User: The target is the ribonuclease P protein component from Acidobacteriota.

Target sequence: MRPDPRLRKRSEFQLVYNRGMRVPGRFVVLFGLAHTGGACRLGITVSRKVGTAVVRNRARRRIRELFRRQPATSLFAGDVVVNARRACAGVRWSELEQDFTQCLARLVTKAARDASQSGC

Starting nanobody sequence: QVQLQESGGGLVQPGGSLRLSCAASGRTFDIPLMSWFRQAPGKEREFVAVAFKIFGLKFYADSVQGRFTVSRDDAKNTVYLQMNSLKPEDTAVYYCAIRVLIERGRSEDYWGQGTQVTVSA

This is the structural model for those sequences.
């Protein structure tokens, strides 16, 4: 009934990786591709190097919860892919939250810097 | 619905200082970011500084890093820009901008009218 604002197709992830801005953190890397209109959409990637399937699924759930809880996610008009680094598996929630939020603020700031073009 | 009023601009010699203020009024209960931009004659508007509400995060353009300080007073819904060690290239109209949360997943930007800063001998 209510659509989930998440990236689902491989092509959507690849577009963000290829065209988006990259913001590395301690425990995550954010890629953001700005677009006009629409809500911020989330994609999550967790490589097999992070751990077992159980560990990777837990990392995904924690990142989804961060996105859900963070009012700062409303600050970026576009698609965001969050890649979990290996260290994400064991990090405390408060440290992950701080890292994610700082990266998101940096992403928003980079978008503001890049949006200075004429062409109204 | 939201009005922004900048103040504090003026004429200053190189090496001098100015402090800009921008007060927001109207529907301003949740302002997650407040920022400054500037536009020099004949040039595109450029980013100067941003102050986020969350964690007190602040970011600056490379050209002003170390010389300018952005701050906010959330009780007054006011953002400040302390500009030190001013240079002639800092001459511009300075605009404040805020982003207000309208609803979950949506925000709107509001812009001030601008205040002139002139740095010349």
């Amino acid at each position: 009934m209510r659509p989930d604002p998440r990236l689902r197709k491989r092509s959507e992830f690849q577009l963000v990786y290829n065209r988006g801005m990259r913001v590395p953190g301690r425990f995550v890397v954010l890629f953001g591709l700005a677009h006009t209109g629409g809500a911020c959409r989330l994609g999550i990637t967790v490589s097999r190097k992070v751990g077992t399937a159980v560990v990777r699924n837990r990392a995904r759930r924690r990142i989804r919860e961060l996105f859900r809880r963070q009012p700062a996610t409303s600050l970026f008009a576009g698609d965001v892919v969050v890649n979990a680094r290996r260290a994400c598996a064991g990090v405390r929630w408060s440290e992950l939250e701080q890292d994610f939020t700082q990266c998101l603020a940096r992403l928003v700031t980079k978008a503001a810097r890049d949006a200075s073009q004429s062409g109204c | 619905q939201v009005q922004l009023q900048e103040s504090g601009g003026g004429l200053v010699q190189p090496g001098g200082s100015l402090r800009l203020s921008c007060a927001a009024s109207g529907r301003t209960f949740d302002i997650p970011l407040m920022s400054w931009f500037r536009q020099a004659p004949g040039k595109e508007r450029e980013f100067v500084a941003v102050a986020f509400k969350i964690f007190g995060l602040k970011f600056y353009a490379d050209s002003v890093q170390g010389r300018f300080t952005v701050s906010r007073d959330d009780a007054k819904n006011t953002v400040y820009l302390q500009m030190n060690s001013l240079k002639p290239e800092d001459t511009a109209v300075y605009y404040c901008a805020i982003r207000v949360l309208i609803e979950r997943g949506r925000s709107e930007d509001y812009w001030g009218q601008g205040t002139q800063v002139t740095v010349s001998a």

All structures and effects on binding discussed here are computed by a predictive model, not measured.

What happens when the binder takes the changes F52V, G105H and S107Q?

Expert: Predicted affinity falls sharply. In the parent sequence, meaning the best design so far, F52 of CDR2 rests against target L75, A105 and V108, while G105 and S107 of CDR3 only graze the target near its S74. The variant cannot be placed reliably, so its contacts are unknown. Valine may be too small to cover that hydrophobic patch.

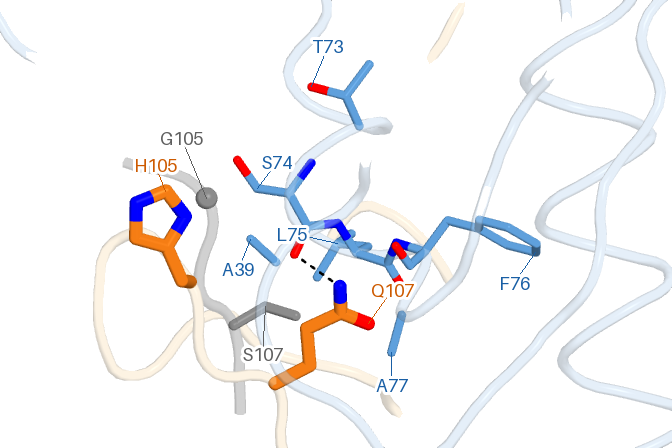
Binder changes S107Q and G105H near target A39, S74 and L75, with old side chains in gray, new ones in orange and target residues in blue. Only one of the repeated predictions is pictured each time, with dashes for its possible hydrogen bonds; a bond that most other predictions lack is treated as absent in the text.

User: What about F55G, R106Y and D109T?

Expert: They bring a large fall in predicted affinity. Binder F55 in CDR2 lies against target T101; in CDR3, R106 brushes target S74 and D109 has no consistent partner. No dependable complex emerges. Glycine removes a contacting side chain and may loosen CDR2, though the three effects cannot be separated.

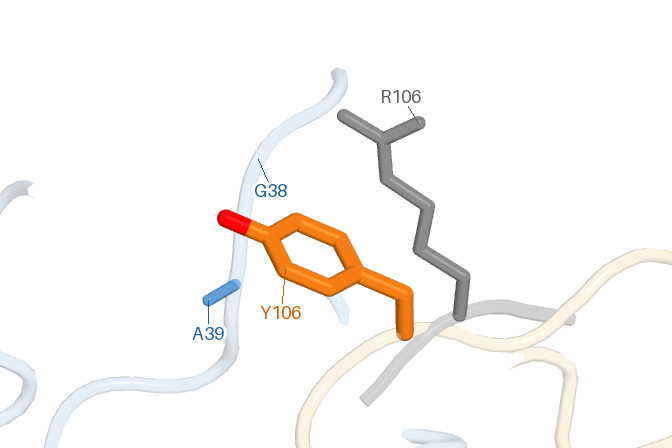
Binder change R106Y beside target G38 and A39.

User: And V50R with F52M, both in CDR2?

Expert: Predicted affinity falls steeply, and the binding arrangement becomes uncertain. Binder V50 normally touches target T109, beside the patch covered by binder F52. A long, charged arginine may fit poorly there, and methionine, although hydrophobic, lacks the ring's flat, rigid face.

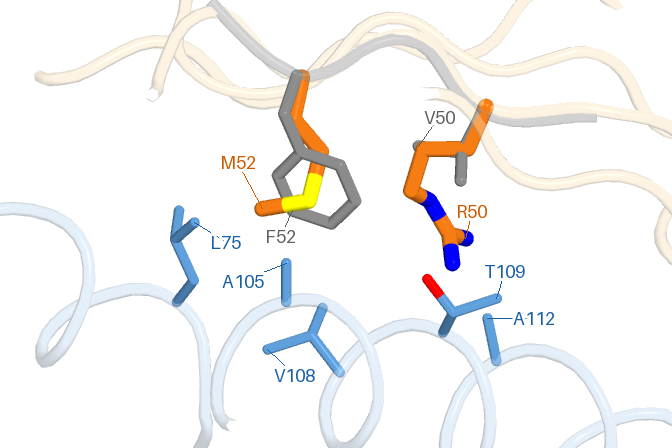
Binder changes F52M and V50R, superimposed on the earlier design's placement, with target L75, A105, V108 and T109.

User: What does F59W do alone?

Expert: This one change makes predicted affinity fall a long way. Binder F59 in CDR2 lies along a target helix, across its A105, R106 and T109. With tryptophan, the model finds no convincing fit. Both residues are aromatic, so the larger ring's size or shape is the likely problem.

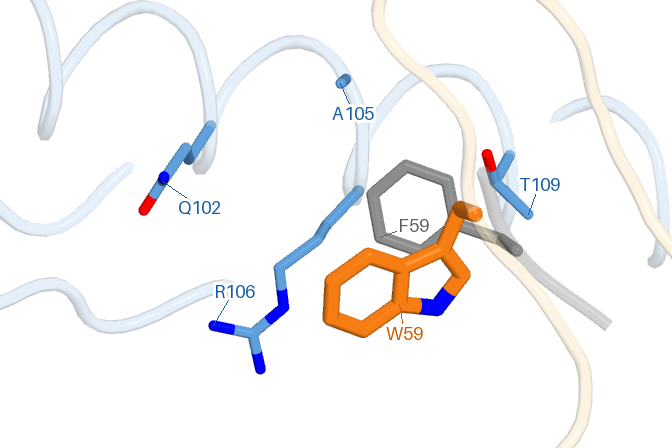
Binder change F59W with target Q102, A105, R106 and T109.

User: How does a variant with L33I, F52Y and R104E fare?

Expert: Its predicted affinity falls far below the parent's. Binder L33 in CDR1 lightly touches target L75, binder F52 covers the hydrophobic patch, and R104 in CDR3 hydrogen-bonds to the backbone of target R68. The new contacts are unresolved. Tyrosine would bring a hydroxyl to a nonpolar surface and glutamate cannot donate arginine's hydrogen bond, so either could contribute.

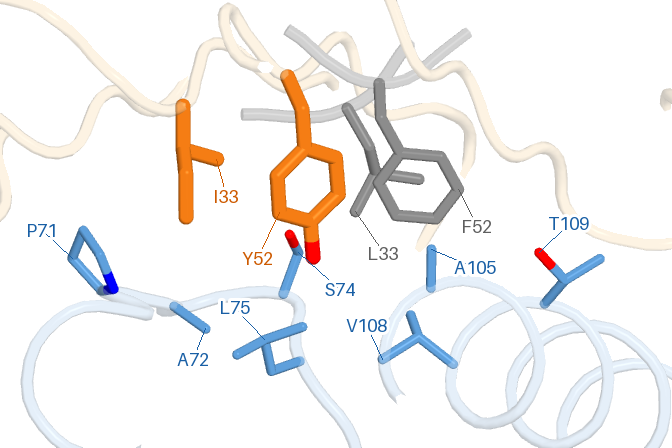
Binder changes F52Y and L33I around target S74, L75, A105 and V108.

User: What about G105Y?

Expert: Predicted affinity rises, and G105Y enters the parent sequence. The CDR3 glycine only skimmed target A39 and S74. Tyrosine nestles against target D4, P5 and F67, hydrogen-bonds to D4, and forms a backbone-to-backbone hydrogen bond with target C40. Elsewhere, binder F47 gains contact with target A112, and binder R106 with target A39. The ring appears to fill an underused site that offers both nonpolar surface and a polar partner.

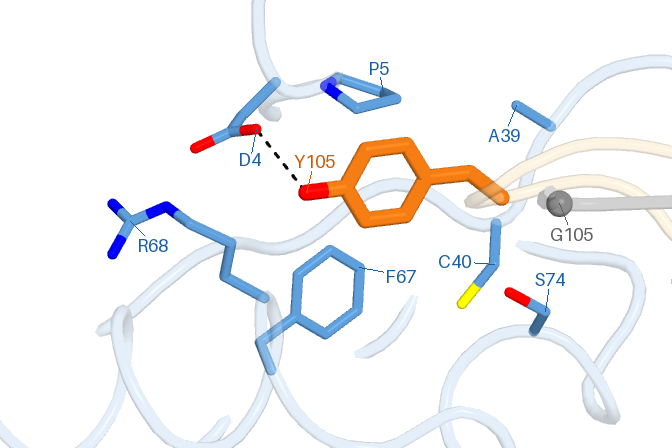
Binder change G105Y among target D4, P5, C40 and F67.

User: On that parent, what do F52I, I54L and R104Q do?

Expert: Predicted affinity falls heavily, with no trustworthy placement of the binder. The changes affect the ring on the hydrophobic patch, the CDR2 contact between I54 and target T101, and binder R104, which here hydrogen-bonds to target R68 and, through its own backbone, target S74. Keeping both CDR2 positions hydrophobic is not enough in this combination.

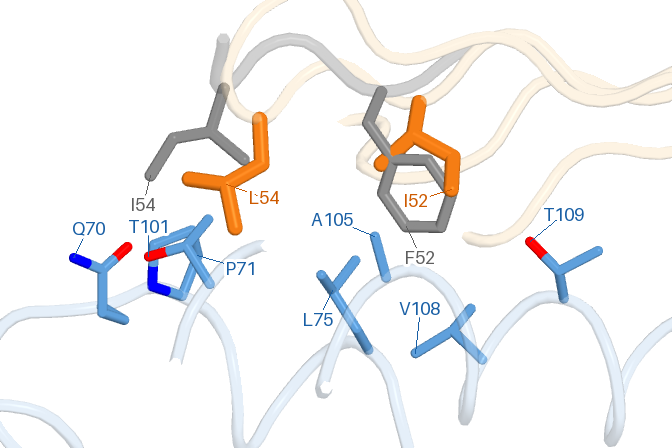
Binder changes F52I and I54L near target L75, T101, A105 and V108.

User: And F52H with R104E?

Expert: The fall in predicted affinity is again large, and the complex is too uncertain to read. Histidine keeps a ring but may be too polar for target L75, A105 and V108. Glutamate also reverses the charge of the side chain that reached target R68's backbone.

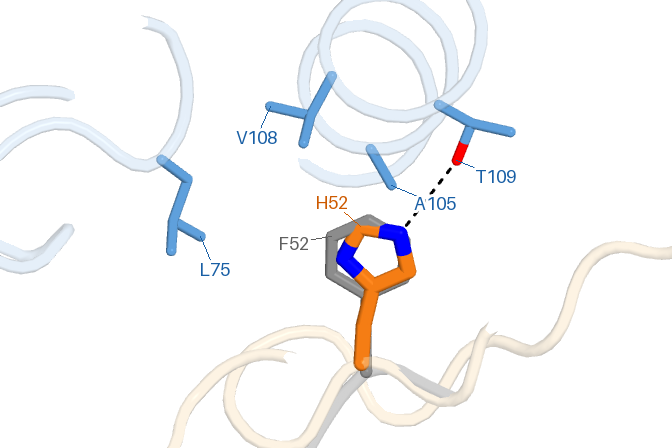
Binder change F52H facing target L75, A105, V108 and T109.

User: Suppose the changes are F52L, F59V and R104T.

Expert: Predicted affinity falls sharply. Two binder rings that meet the target helix around its A105 become smaller aliphatic groups, and the arginine bonded to target R68 becomes a short threonine. Lost surface coverage is a plausible cause, but there is no reliable structure to confirm it.

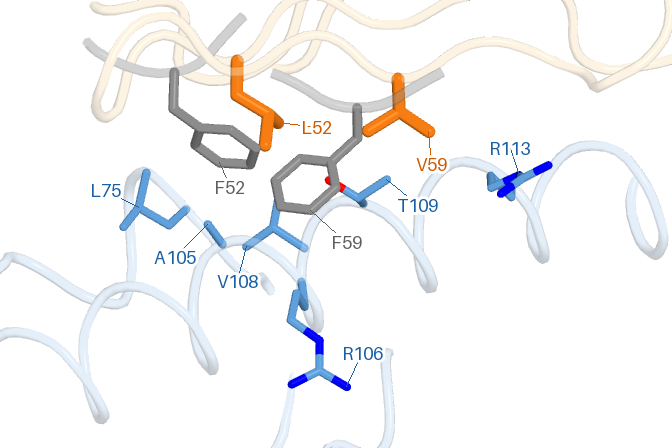
Binder changes F52L and F59V with target L75, A105, R106, V108 and T109.

User: What comes of F59Q, L101I and S107I?

Expert: A steep fall in predicted affinity. Binder Q59 still meets target R106 and T109 and adds a hydrogen bond to T109, but loses target A105. In CDR3, I101 has less contact with target P71 and S74 than leucine had, while I107 settles against target S74, L75 and A77. Among other shifts, binder Y105 loses its hydrogen bond to target D4. The added contacts apparently cannot offset the losses.

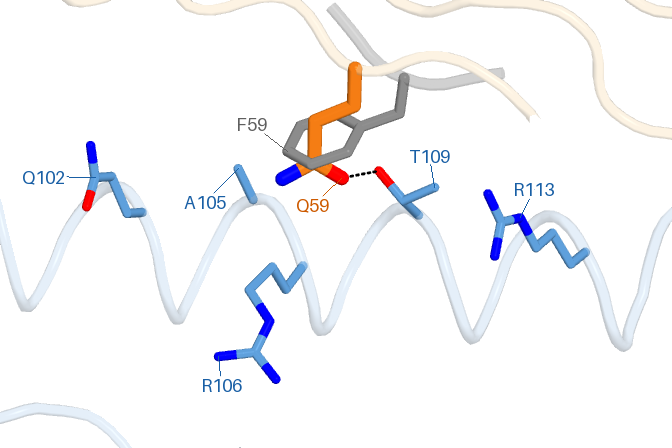
Binder change F59Q beside target A105, R106 and T109.

User: How about I54L and F59D?

Expert: Predicted affinity falls by a wide margin. Binder L54 keeps target T101 and adds Q70, but binder D59 retains only target T109. Binder V50, F55 and L57 also lose their respective contacts with target T109, Q98 and Q102. A short, charged aspartate in place of the ring may loosen CDR2 along the helix, though its effect is not isolated.

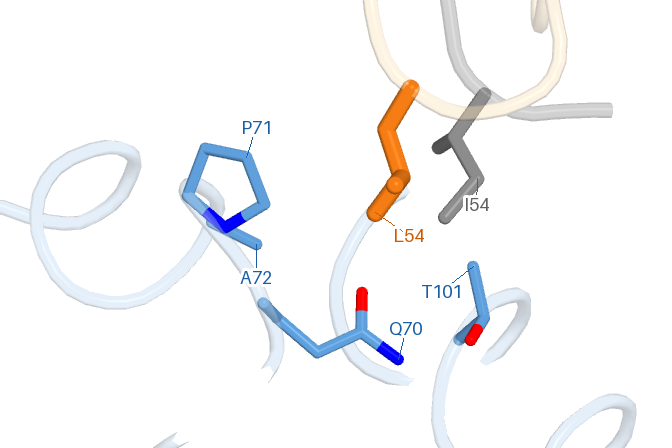
Binder change I54L near target Q70, P71 and T101.

User: What do F55L and L101P give?

Expert: A rise in predicted affinity, so both join the parent sequence. Binder L55 keeps target T101 but gives up Q98. Binder P101 only grazes target S74, where leucine leaned on both P71 and S74. These reduced contacts do not explain the gain, and neither change can take the credit alone.

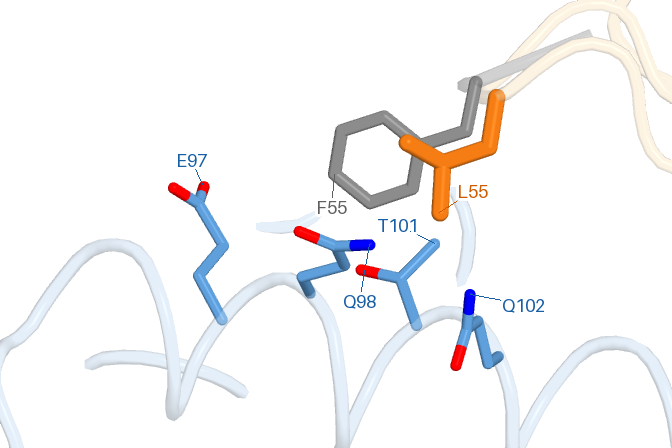
Binder change F55L with target Q98, T101 and Q102.

User: And the binder's R106S by itself?

Expert: Predicted affinity holds about level, and the parent sequence stays. The arginine hydrogen-bonds to the backbone of target G37 and lies against G38 and A39, whereas serine only brushes target G38, A39 and S74. Those arginine contacts seem to add little overall.

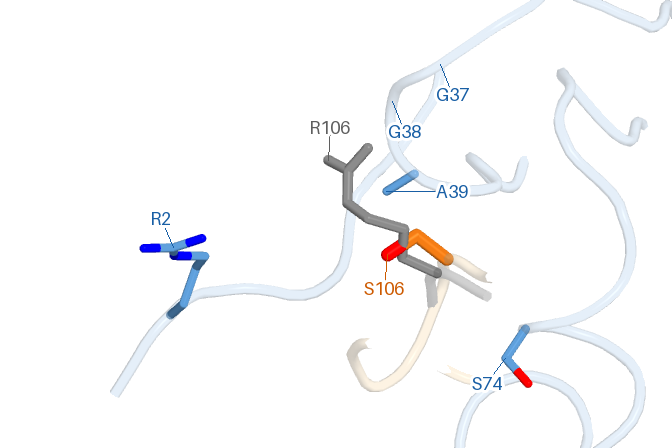
Binder change R106S near target G37, G38, A39 and S74.

User: What about V50L with R104N?

Expert: Predicted affinity is essentially unchanged, and neither change is kept. Binder L50 touches target T109 as valine did. Binder N104 loses the hydrogen bond to target R68 and makes only glancing contact with target R2, P3 and A39. That bond therefore looks dispensable, at least alongside V50L.

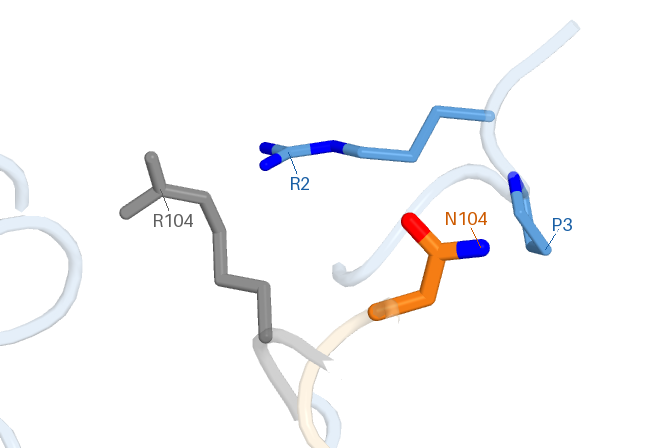
Binder change R104N near target R2 and P3, with the old binder superimposed on the new placement.

User: How do F52Y and R104Y fare together?

Expert: Predicted affinity falls greatly. Binder Y52 keeps target A105 and V108 and hydrogen-bonds to target T109 and the A105 backbone, but loses target L75. Binder Y104 trades the bond to target R68 for contact with target R2. One reading is that new hydrogen bonds cannot replace the hydrophobic contact with L75, although R104Y may share the blame.

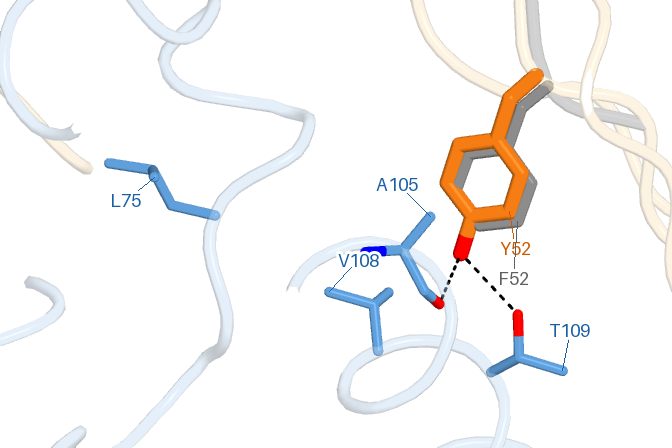
Binder change F52Y among target L75, A105, V108 and T109.

User: And F52I with R104N?

Expert: There is a large fall in predicted affinity, and no credible binding arrangement. Since R104N is tolerated alongside V50L, F52I is the likelier cause. A branched isoleucine probably cannot span target L75, A105 and V108 as phenylalanine does.

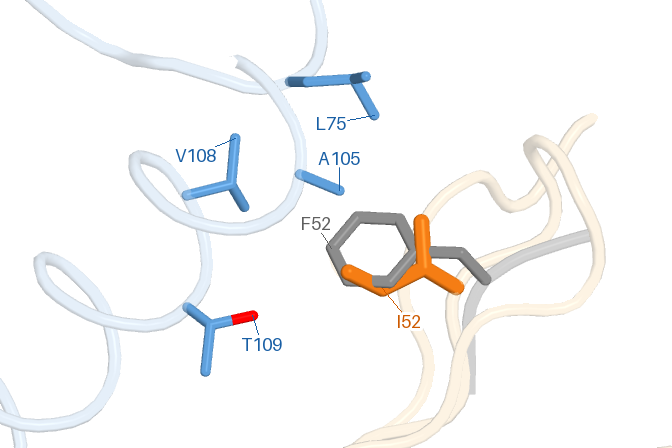
Binder change F52I facing target L75, A105 and V108.

User: What happens with P32G, P101R and R106S?

Expert: Predicted affinity rises, and all three pass into the parent sequence. In CDR1, G32 retains little of proline's contact with target L75. Binder R101 stretches along target P71 and S74, while binder S106 gives up most contact with target G37 to A39. The unchanged binder S107 gains hydrogen bonds to target S74, including one between backbones. CDR3 may thus sit better against that helix. R106S alone is neutral, so the gain probably needs one or both of the other changes.

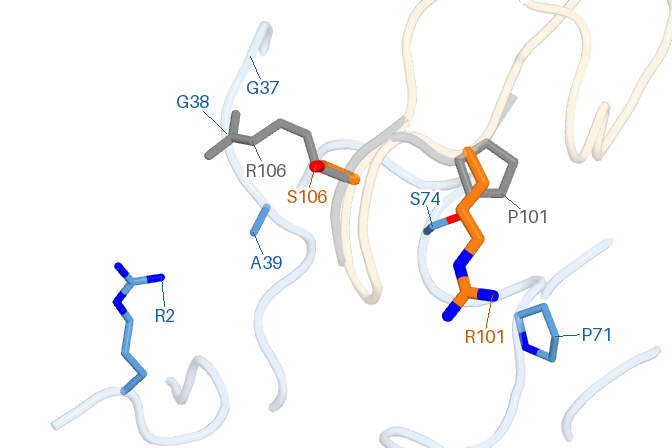
Binder changes R106S and P101R with target G38, A39, P71 and S74.

User: What about F59L and S107Y?

Expert: Predicted affinity falls steeply. Binder L59 keeps target A105 and R106 but loses T109. Binder Y107 exchanges serine's hydrogen bonds to target S74 for contact with target T73 and F76 and a bond to the A77 backbone. The whole binder shifts, its L33 losing target L75 and its F47 losing target A112 and S116. Either the bulky tyrosine or the missing phenylalanine could drive that movement.

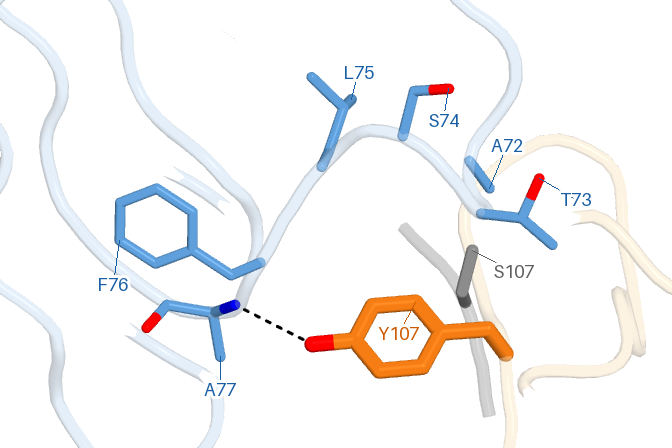
Binder change S107Y near target T73, S74, F76 and A77.

User: Which design is best overall, and what does this target want from a binder?

Expert: The best carries P32G, F55L, L101R, G105Y and R106S relative to the start. Its predicted affinity is far higher, and its interface is modelled with confidence.

Final sequence: QVQLQESGGGLVQPGGSLRLSCAASGRTFDIGLMSWFRQAPGKEREFVAVAFKILGLKFYADSVQGRFTVSRDDAKNTVYLQMNSLKPEDTAVYYCAIRVRIERYSSEDYWGQGTQVTVSA

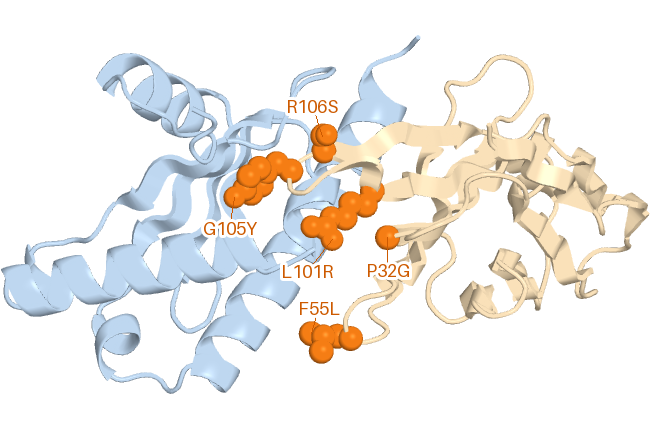
The whole final complex, with the target in pale blue, the binder in pale orange and side chains that differ from the start as orange spheres.

The predictions favor phenylalanine at binder position 52, bridging target L75, A105 and V108, and at binder position 59, across target A105, R106 and T109. Hydrophobic binder residues F47, V50, I54, L55 and L57 extend that face along the target helix from T101 to R113.

In CDR3, they favor tyrosine at 105, reaching target D4, P5, C40 and F67; this is the only gain traced to a single change. The best design also has binder R101 against target P71 and S74, and a small, polar S107 hydrogen-bonded to target S74, though their separate worth is less certain. Binder positions 104 and 106 appear able to do without arginine.

Above all, the predictions argue against replacing binder F52 or F59. Every variant that does so, whether with an aliphatic, polar or different aromatic side chain, loses much predicted affinity, although only F59W shows this without accompanying changes.